Minibinder variants against a Rhodobacterales DUF1330 protein

The target was a DUF1330 domain-containing protein from Rhodobacterales, or possibly a single domain of it. Its binding site consisted of one helix and the strands and loops beside it. The binder was an 85-residue minibinder that met this site with two helices. All structures and binding outcomes here were predicted by computer, and none was measured.

Target sequence: MTAYAMVTITVTDPDKLAAYREVAGPAMAKHGVSPLAVSGDAQVIEGNGAAPNVTVILQFENREAALGWINDPEIAEVHKMRQAAGDSRIVLM

Starting binder sequence: SPPSKEELEEFERLKREYLQALRALPAARRWFEFLYGEAKDKDPEAAERIKRIYGEWGRKQREKARELRAKLEEFPTLFEEFLQQ

In silico complex, binder last:
């Protein structure tokens, strides 16, 4: 069954985010992960606090693919690059 | 004559890899279009690196898909059934 994740990143190092983005697409594609929606311009329309700098809705073929992607040792450095770019949070739905 | 259990298992493995390779192309294209669009006016050197990296990856991915399809064609009855899905 198709699975989704919500990603938010509050960016603290824009150069590291740029480096991550050069390798993120092929790493996600390895596991069939695709962006359903991507924004660099999110706005809070309900609630308090600042919007994250980057928001993404990811689509996976199933939950197994999502776990395969996040746990794949071949792309662990790609995940570390994303985490070094800022406060990254991924919630699997 | 029906395929052996081993032939069916191998065909299913190749089919999964083939379909994954085909799905990877539009996924990476979505990432490319977003990233290139954001960078092209702000950081042209980064935009050109993104174009080169994703372009080369896409060429290799299409080659992989062609190779997998050729392997699937080695099971003609199963491949004909797959095409009809």
């Amino acid at each position: 069954m198709t699975a989704y994740a919500m990603v938010t990143i509050t960016v603290t190092d824009p150069d590291k985010l740029a480096a991550y983005r050069e390798v993120a697409g092929p790493a996600m594609a390895k596991h069939g992960v695709s962006p359903l929606a991507v924004s660099g311009d999110a706005q809070v329309i309900e609630g308090n606090g600042a919007a994250p700098n980057v928001t993404v809705i990811l689509q996976f073929e199933n939950r197994e693919a999502a776990l395969g992607w996040i746990n794949d040792p071949e792309i662990a450095e790609v995940h570390k690059m994303r985490q070094a770019a800022g406060d990254s949070r991924i919630v699997l739905m | 004559s029906p395929p052996s259990k081993e032939e069916l298992e191998e065909f299913e493995r190749l089919k999964r890899e083939y379909l994954q390779a085909l799905r990877a192309l539009p996924a990476a294209r979505r990432w490319f279009e977003f990233l290139y669009g954001e960078a092209k006016d702000k950081d042209p050197e980064a935009a050109e690196r993104i174009k080169r990296i994703y372009g080369e990856w896409g060429r290799k991915q299409r080659e992989k898909a062609r190779e997998l399809r050729a392997k699937l064609e080695e099971f003609p009855t199963l491949f004909e059934e797959f095409l009809q899905q």

The helical part of the site ran from target R21 to H31. Target S34, P35, V38 and L58 lay in strands, and G32, V33 and E61 in loops. Each trial changed the running best, initially the starting binder, and was compared with it.

Trial 1 made the change E38K in the binder's first helix, with little predicted consequence for complex formation. Binder E38 had formed a salt bridge with target R21, whereas the lysine found no lasting partner. Binder A24 also lost its packing against target A29, binder R49 its packing against target E22, and binder Y54 its hydrogen bond to the target R21 backbone. The contacts did not explain why these losses cost so little. The starting design remained the running best.

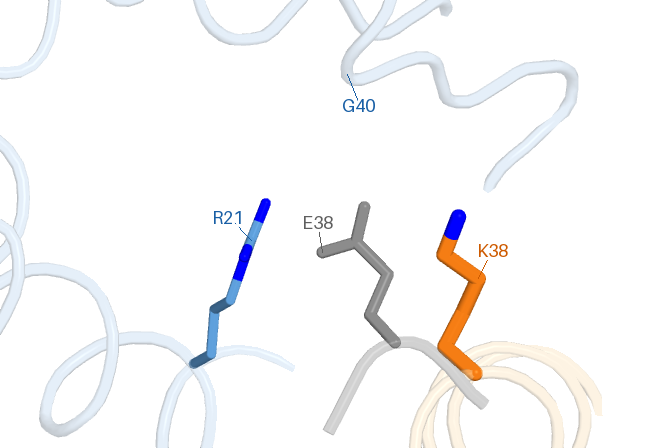
E38K near target R21 and G40, with the old side chain in gray, the new one in orange and target residues in blue. These views use one predicted model apiece and draw its polar contacts as dashes; the discussion ignores those that don't recur across predictions.

Following W57F in trial 2, the complex was predicted to be far more stable. On the binder's second helix, the phenylalanine rested against target P26 and A29, as the tryptophan had. Binder R30 gained packing against target S34, while binder A24, L35 and I53 loosened from target A29, R21 and E22, respectively. The smaller ring may have fitted the proline and alanine surface more easily, though the contacts alone did not account for so large a gain. W57F was carried forward.

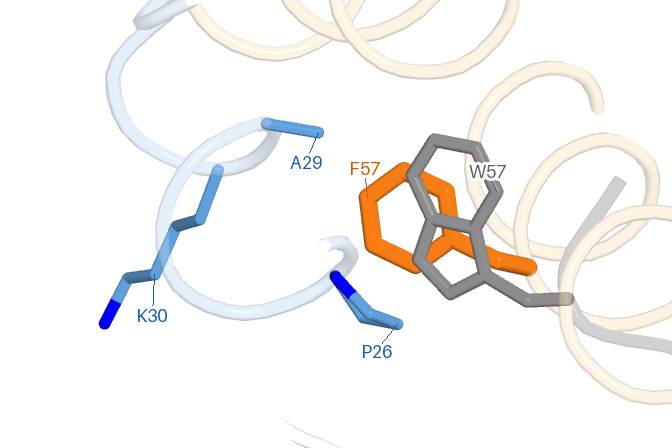
W57F beside target P26, A29 and K30.

In trial 3, E38Q probably impaired binding, according to the prediction. The salt bridge to target R21 gave way to glancing contact with target R21 and V38. Added contacts from binder F34, I53 and Y54 did not compensate. Losing the charge pair was a possible cause, but lysine had lost it at little cost in the starting design, so charge alone was not a sufficient explanation. E38 was retained.

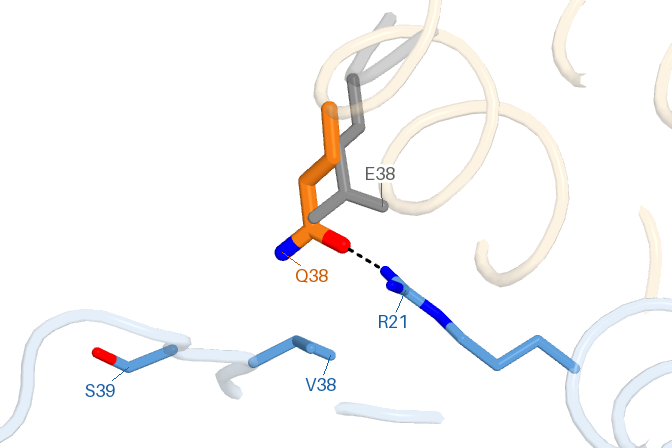
E38Q with target R21, V38 and S39.

Predicted affinity after W31L, in trial 4, turned out far lower. From the first helix, binder W31 had lain against target G25, M28, S34, P35 and L58 and made a hydrogen bond to the backbone of target V33. With leucine there, the binder could not be placed reliably on the target. Leucine has neither the broad ring nor the NH donor of tryptophan, and presumably could not bridge the target's helix and strands. The change was dropped.

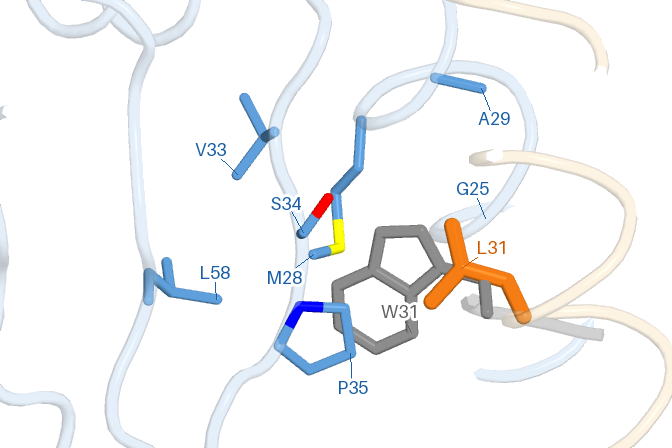
W31L among target G25, M28, A29, V33, S34, P35 and L58.

In the modelled complex of trial 5, the A24D variant bound far less favorably than the running best. Binder A24, on the first helix, had only brushed target A29 and K30, yet the variant had no well-defined binding position. A lightly contacting alanine can still sit where there is little room, and a larger, charged group may have been hard to fit so close to the target helix. The alanine stayed.

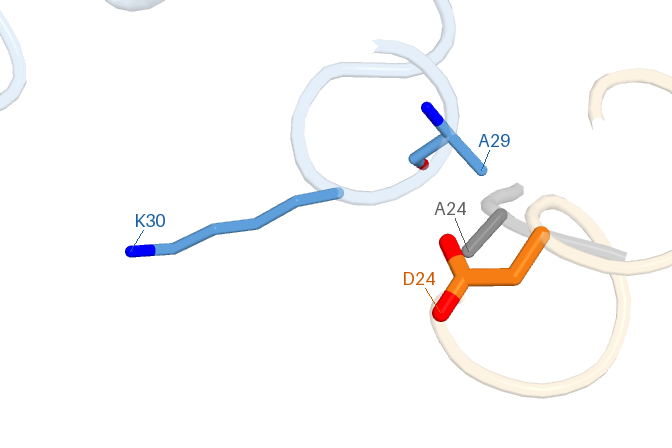
A24D opposite target A29 and K30.

Trial 6 tested Q20E, and the computed verdict was that it destabilized binding. Binder Q20, on the first helix, had formed a hydrogen bond with the backbone of target K30, a residue that the glutamate merely grazed. Glutamine's amide can donate a hydrogen bond to a backbone carbonyl and a carboxylate cannot, which plausibly explained the loss despite their similar shapes. Q20 was kept.

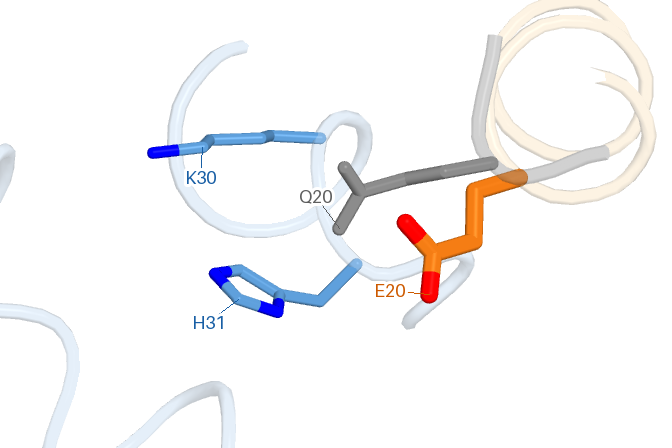
Q20E near target K30 and H31.

For F57Y, in trial 7, the predicted consequence for complex formation was a loss. Tyrosine kept the ring's packing against target P26 and A29. Binder A24, L35 and I53 regained the contacts they had made in the tryptophan design, while binder R23 stopped packing against target E61. The added hydroxyl may have shifted how the binder sat, although the local contacts showed no clear cause. F57 remained.

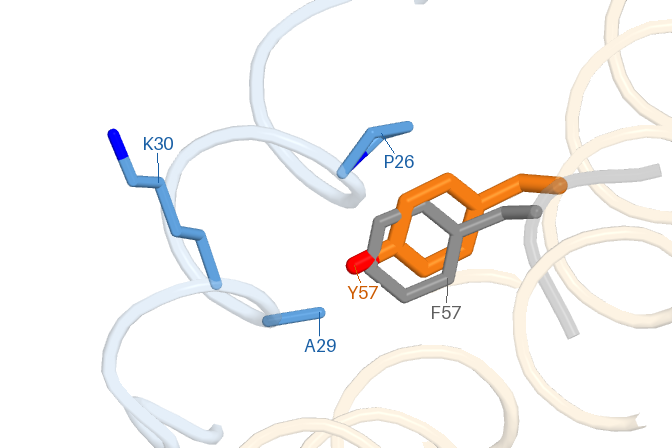
F57Y beside target P26, A29 and K30.

Following A24I in trial 8, the modelled complex was far less stable. Alanine's light contact with target A29 and K30 was replaced by no dependable arrangement of the two proteins. Since hydrophobic isoleucine fared as poorly as charged aspartate, size seemed a likelier problem than polarity at this position. The running best was unchanged.

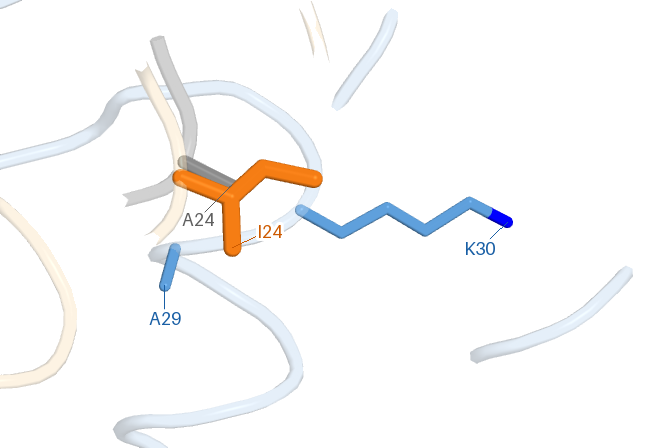
A24I opposite target A29 and K30.

In trial 9, A28G+R30K, both on the first helix, probably improved binding, as judged by the prediction. Binder G28 only skimmed target A29, as the alanine had. Binder R30 had lain against target S34 and P35, and the lysine kept the packing with S34. Binder A24 newly settled against target K30. Smaller side chains may have let the helix seat more closely, but neither change was tested alone, so the gain belonged to the pair. Both were carried forward.

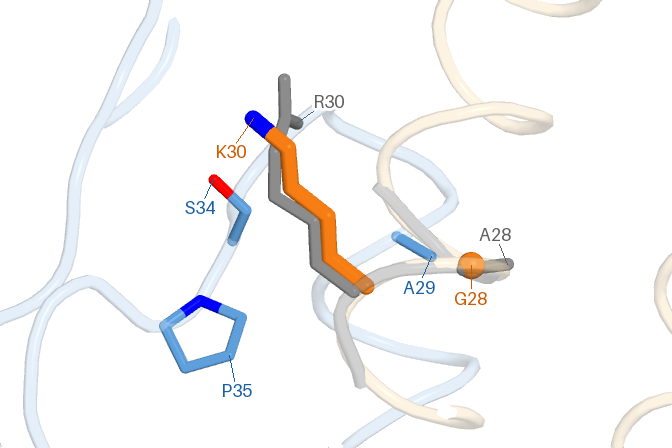
A28G+R30K with target A29, S34 and P35.

Trial 10 applied F57Y to this new running best, and predicted affinity turned out far lower. The ring again stayed against target P26 and A29, and binder R23 again lost its packing with target E61. Binder A24 shifted from target K30 to A29, while binder Y54 gained hydrogen bonds to the backbone of target R21 and G25. Those bonds did not rescue the variant, which suggested that the overall fit mattered more than added contacts. The change was not kept.

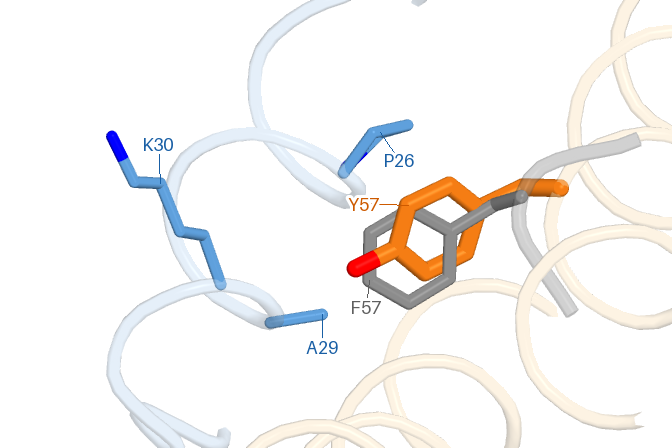
F57Y shown with target P26, A29 and K30.

As modelled in trial 11, the A24I variant bound far less favorably than the running best. Binder A24 now sat directly against target K30, and replacing it once more left the binder's placement uncertain. The smaller residues at binder positions 28 and 30 had apparently made no room for a branched side chain here. A24 was retained.

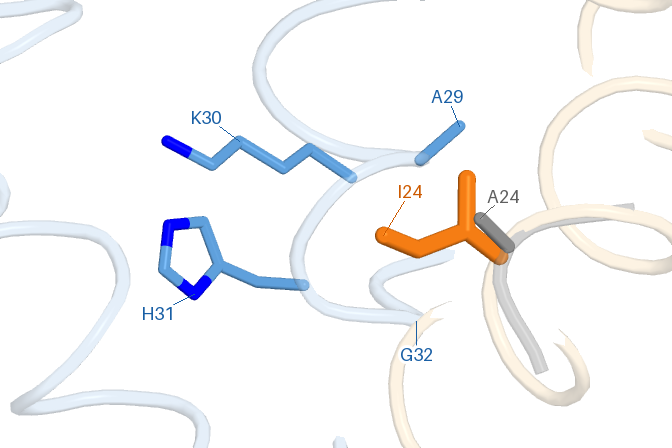
A24I laid onto the earlier design's pose, with target A29, K30, H31 and G32.

Trial 12 tested L35F on the first helix, and the change was computed to stabilize binding. Leucine had hardly reached target R21, whereas phenylalanine packed against it. An aromatic ring offers a broad face to arginine's long chain and flat guanidinium group, which may have been the advantage. Binder Q20 also regained its hydrogen bond to the target K30 backbone, and binder R49 and I50 gained packing with target E22. Packing was lost between binder A24 and target K30, and between binder K30 and target S34. L35F was carried forward.

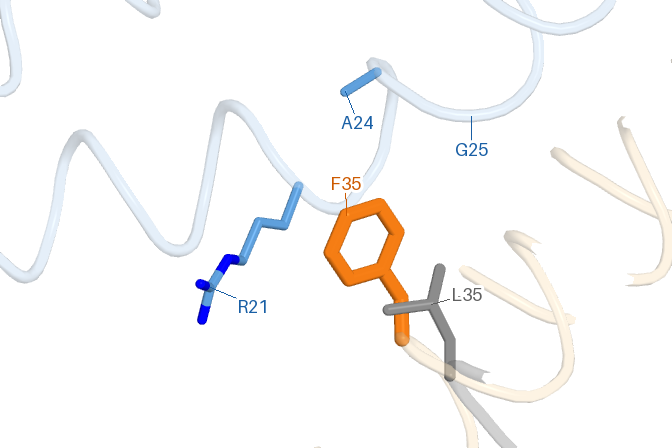
L35F near target R21, A24 and G25.

In trial 13, R23Q made essentially no difference to predicted complex formation. Binder R23, on the first helix, had lain against target E61 and formed a salt bridge with it. Glutamine instead rested on target G32, and binder F57 lost a contact it had been making with target K30. The new packing may have offset the losses, or the salt bridge may have been worth little, as is common on protein surfaces. The running best kept R23.

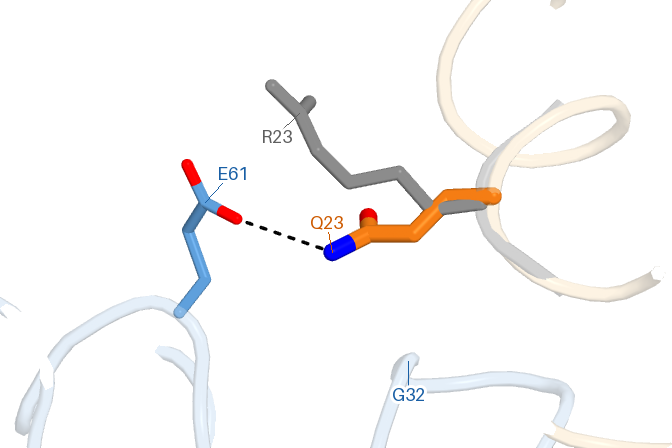
R23Q with target G32 and E61.

Following F57E in trial 14, the complex was expected to be far less stable. The phenylalanine had covered target P26, A29 and K30, and with glutamate no convincing bound arrangement emerged. Although target K30 offered an opposite charge nearby, this patch seemed to need a nonpolar ring, and a carboxylate would be costly to strip of water against proline and alanine. The change was dropped.

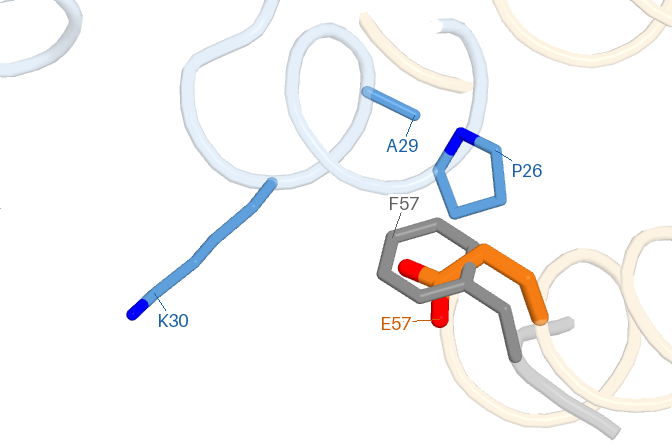
F57E beside target P26, A29 and K30.

The prediction for trial 15 was that Q20I probably impaired binding. The hydrogen bond to the target K30 backbone disappeared, and isoleucine made only marginal contact with that residue. An acidic and a hydrophobic replacement had now lost the same bond and both fared worse, pointing to the amide as the useful feature. Q20 stayed.

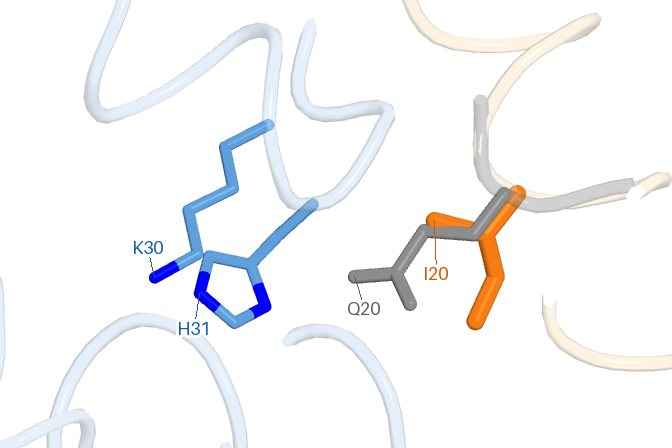
Q20I near target K30 and H31.

Computed affinity after F57L, in trial 16, came out far lower. Leucine reached target P26 but no longer covered target A29 or K30. Binder A27 lost its packing with target A29, and binder I50 and Y54 lost theirs with target E22. New packing of binder F35 against target A24 and binder E38 against target R21 did not make up for this. Hydrophobicity alone appeared insufficient without the reach and flat shape of the phenyl ring, and F57 was kept.

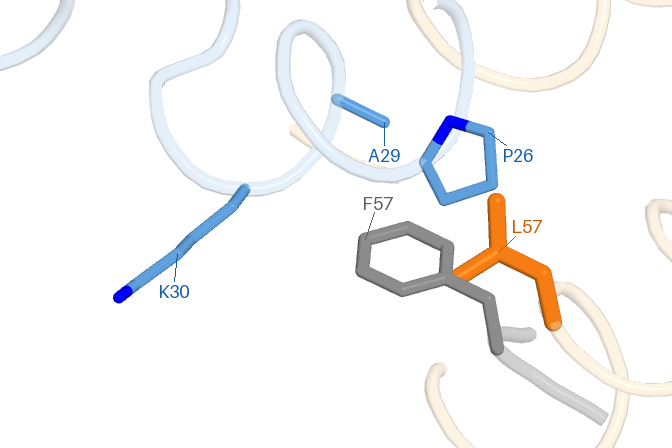
F57L beside target P26, A29 and K30.

In the modelled complex of trial 17, the R23Y+A24F variant bound far less favorably than the running best. Tyrosine gave up the arginine's salt bridge and packing with target E61 and found no stable replacement. Where binder A24 had just touched target A29, phenylalanine spread across target A29, K30, H31 and G32. Meanwhile, target K30 lost both the hydrogen bond from binder Q20 and the packing from binder F57. Bulk at binder position 24 may have displaced these neighbors, in line with the other replacements there, but the two changes were not separated. Neither was kept.

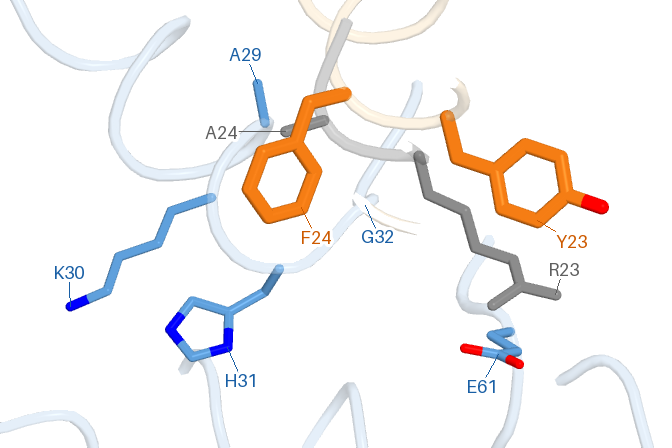
R23Y+A24F with target A29, K30, H31, G32 and E61.

Trial 18 tested R23K, which was predicted to be about neutral for binding. Lysine preserved the salt bridge with target E61 without the arginine's packing, and binder F57 lost contact with target K30. Together with R23Q, this suggested that the position accepted several long polar side chains. R23 remained.

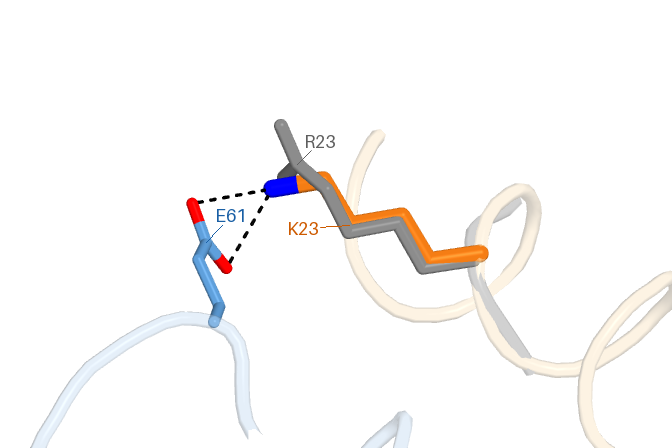
R23K next to target E61.

The best design overall came from trial 12 and carried A28G+R30K+L35F+W57F. It was predicted to bind far better than the starting design, and its interface was modelled with confidence.

Final binder sequence: SPPSKEELEEFERLKREYLQALRALPAGRKWFEFFYGEAKDKDPEAAERIKRIYGEFGRKQREKARELRAKLEEFPTLFEEFLQQ

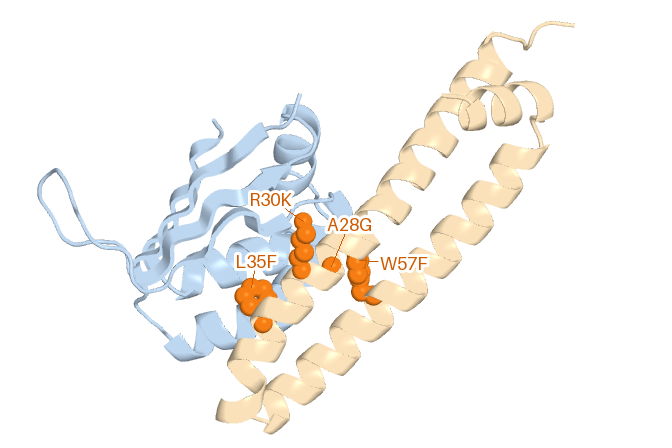
The whole final complex, with the target in pale blue, the binder in pale orange and the changes A28G+R30K+L35F+W57F as orange spheres.

Overall, the predictions favored a binder that laid aromatic side chains along the target helix and its neighboring strands. Binder position 31 called for tryptophan, which spanned target G25, M28, S34, P35 and L58 and hydrogen bonded to the V33 backbone. Binder position 57 did best with phenylalanine over target P26, A29 and K30, and position 35 did better with phenylalanine than leucine against target R21. Binder F34 on target V38 and binder Y54 along target R21, E22, G25 and P26 completed this surface, though neither was varied.

Around these rings, the predictions favored a small alanine at binder position 24, a glutamine at 20 to bond with the target K30 backbone, and binder G28 and K30 as a pair. The evidence for salt bridges was weaker: binder position 23 did about equally well with arginine, lysine or glutamine, and replacing binder E38 gave mixed results. The changes to avoid were larger side chains at binder position 24, leucine at 31, loss of the amide at 20, glutamine at 38, and tryptophan, tyrosine, leucine or glutamate in place of F57.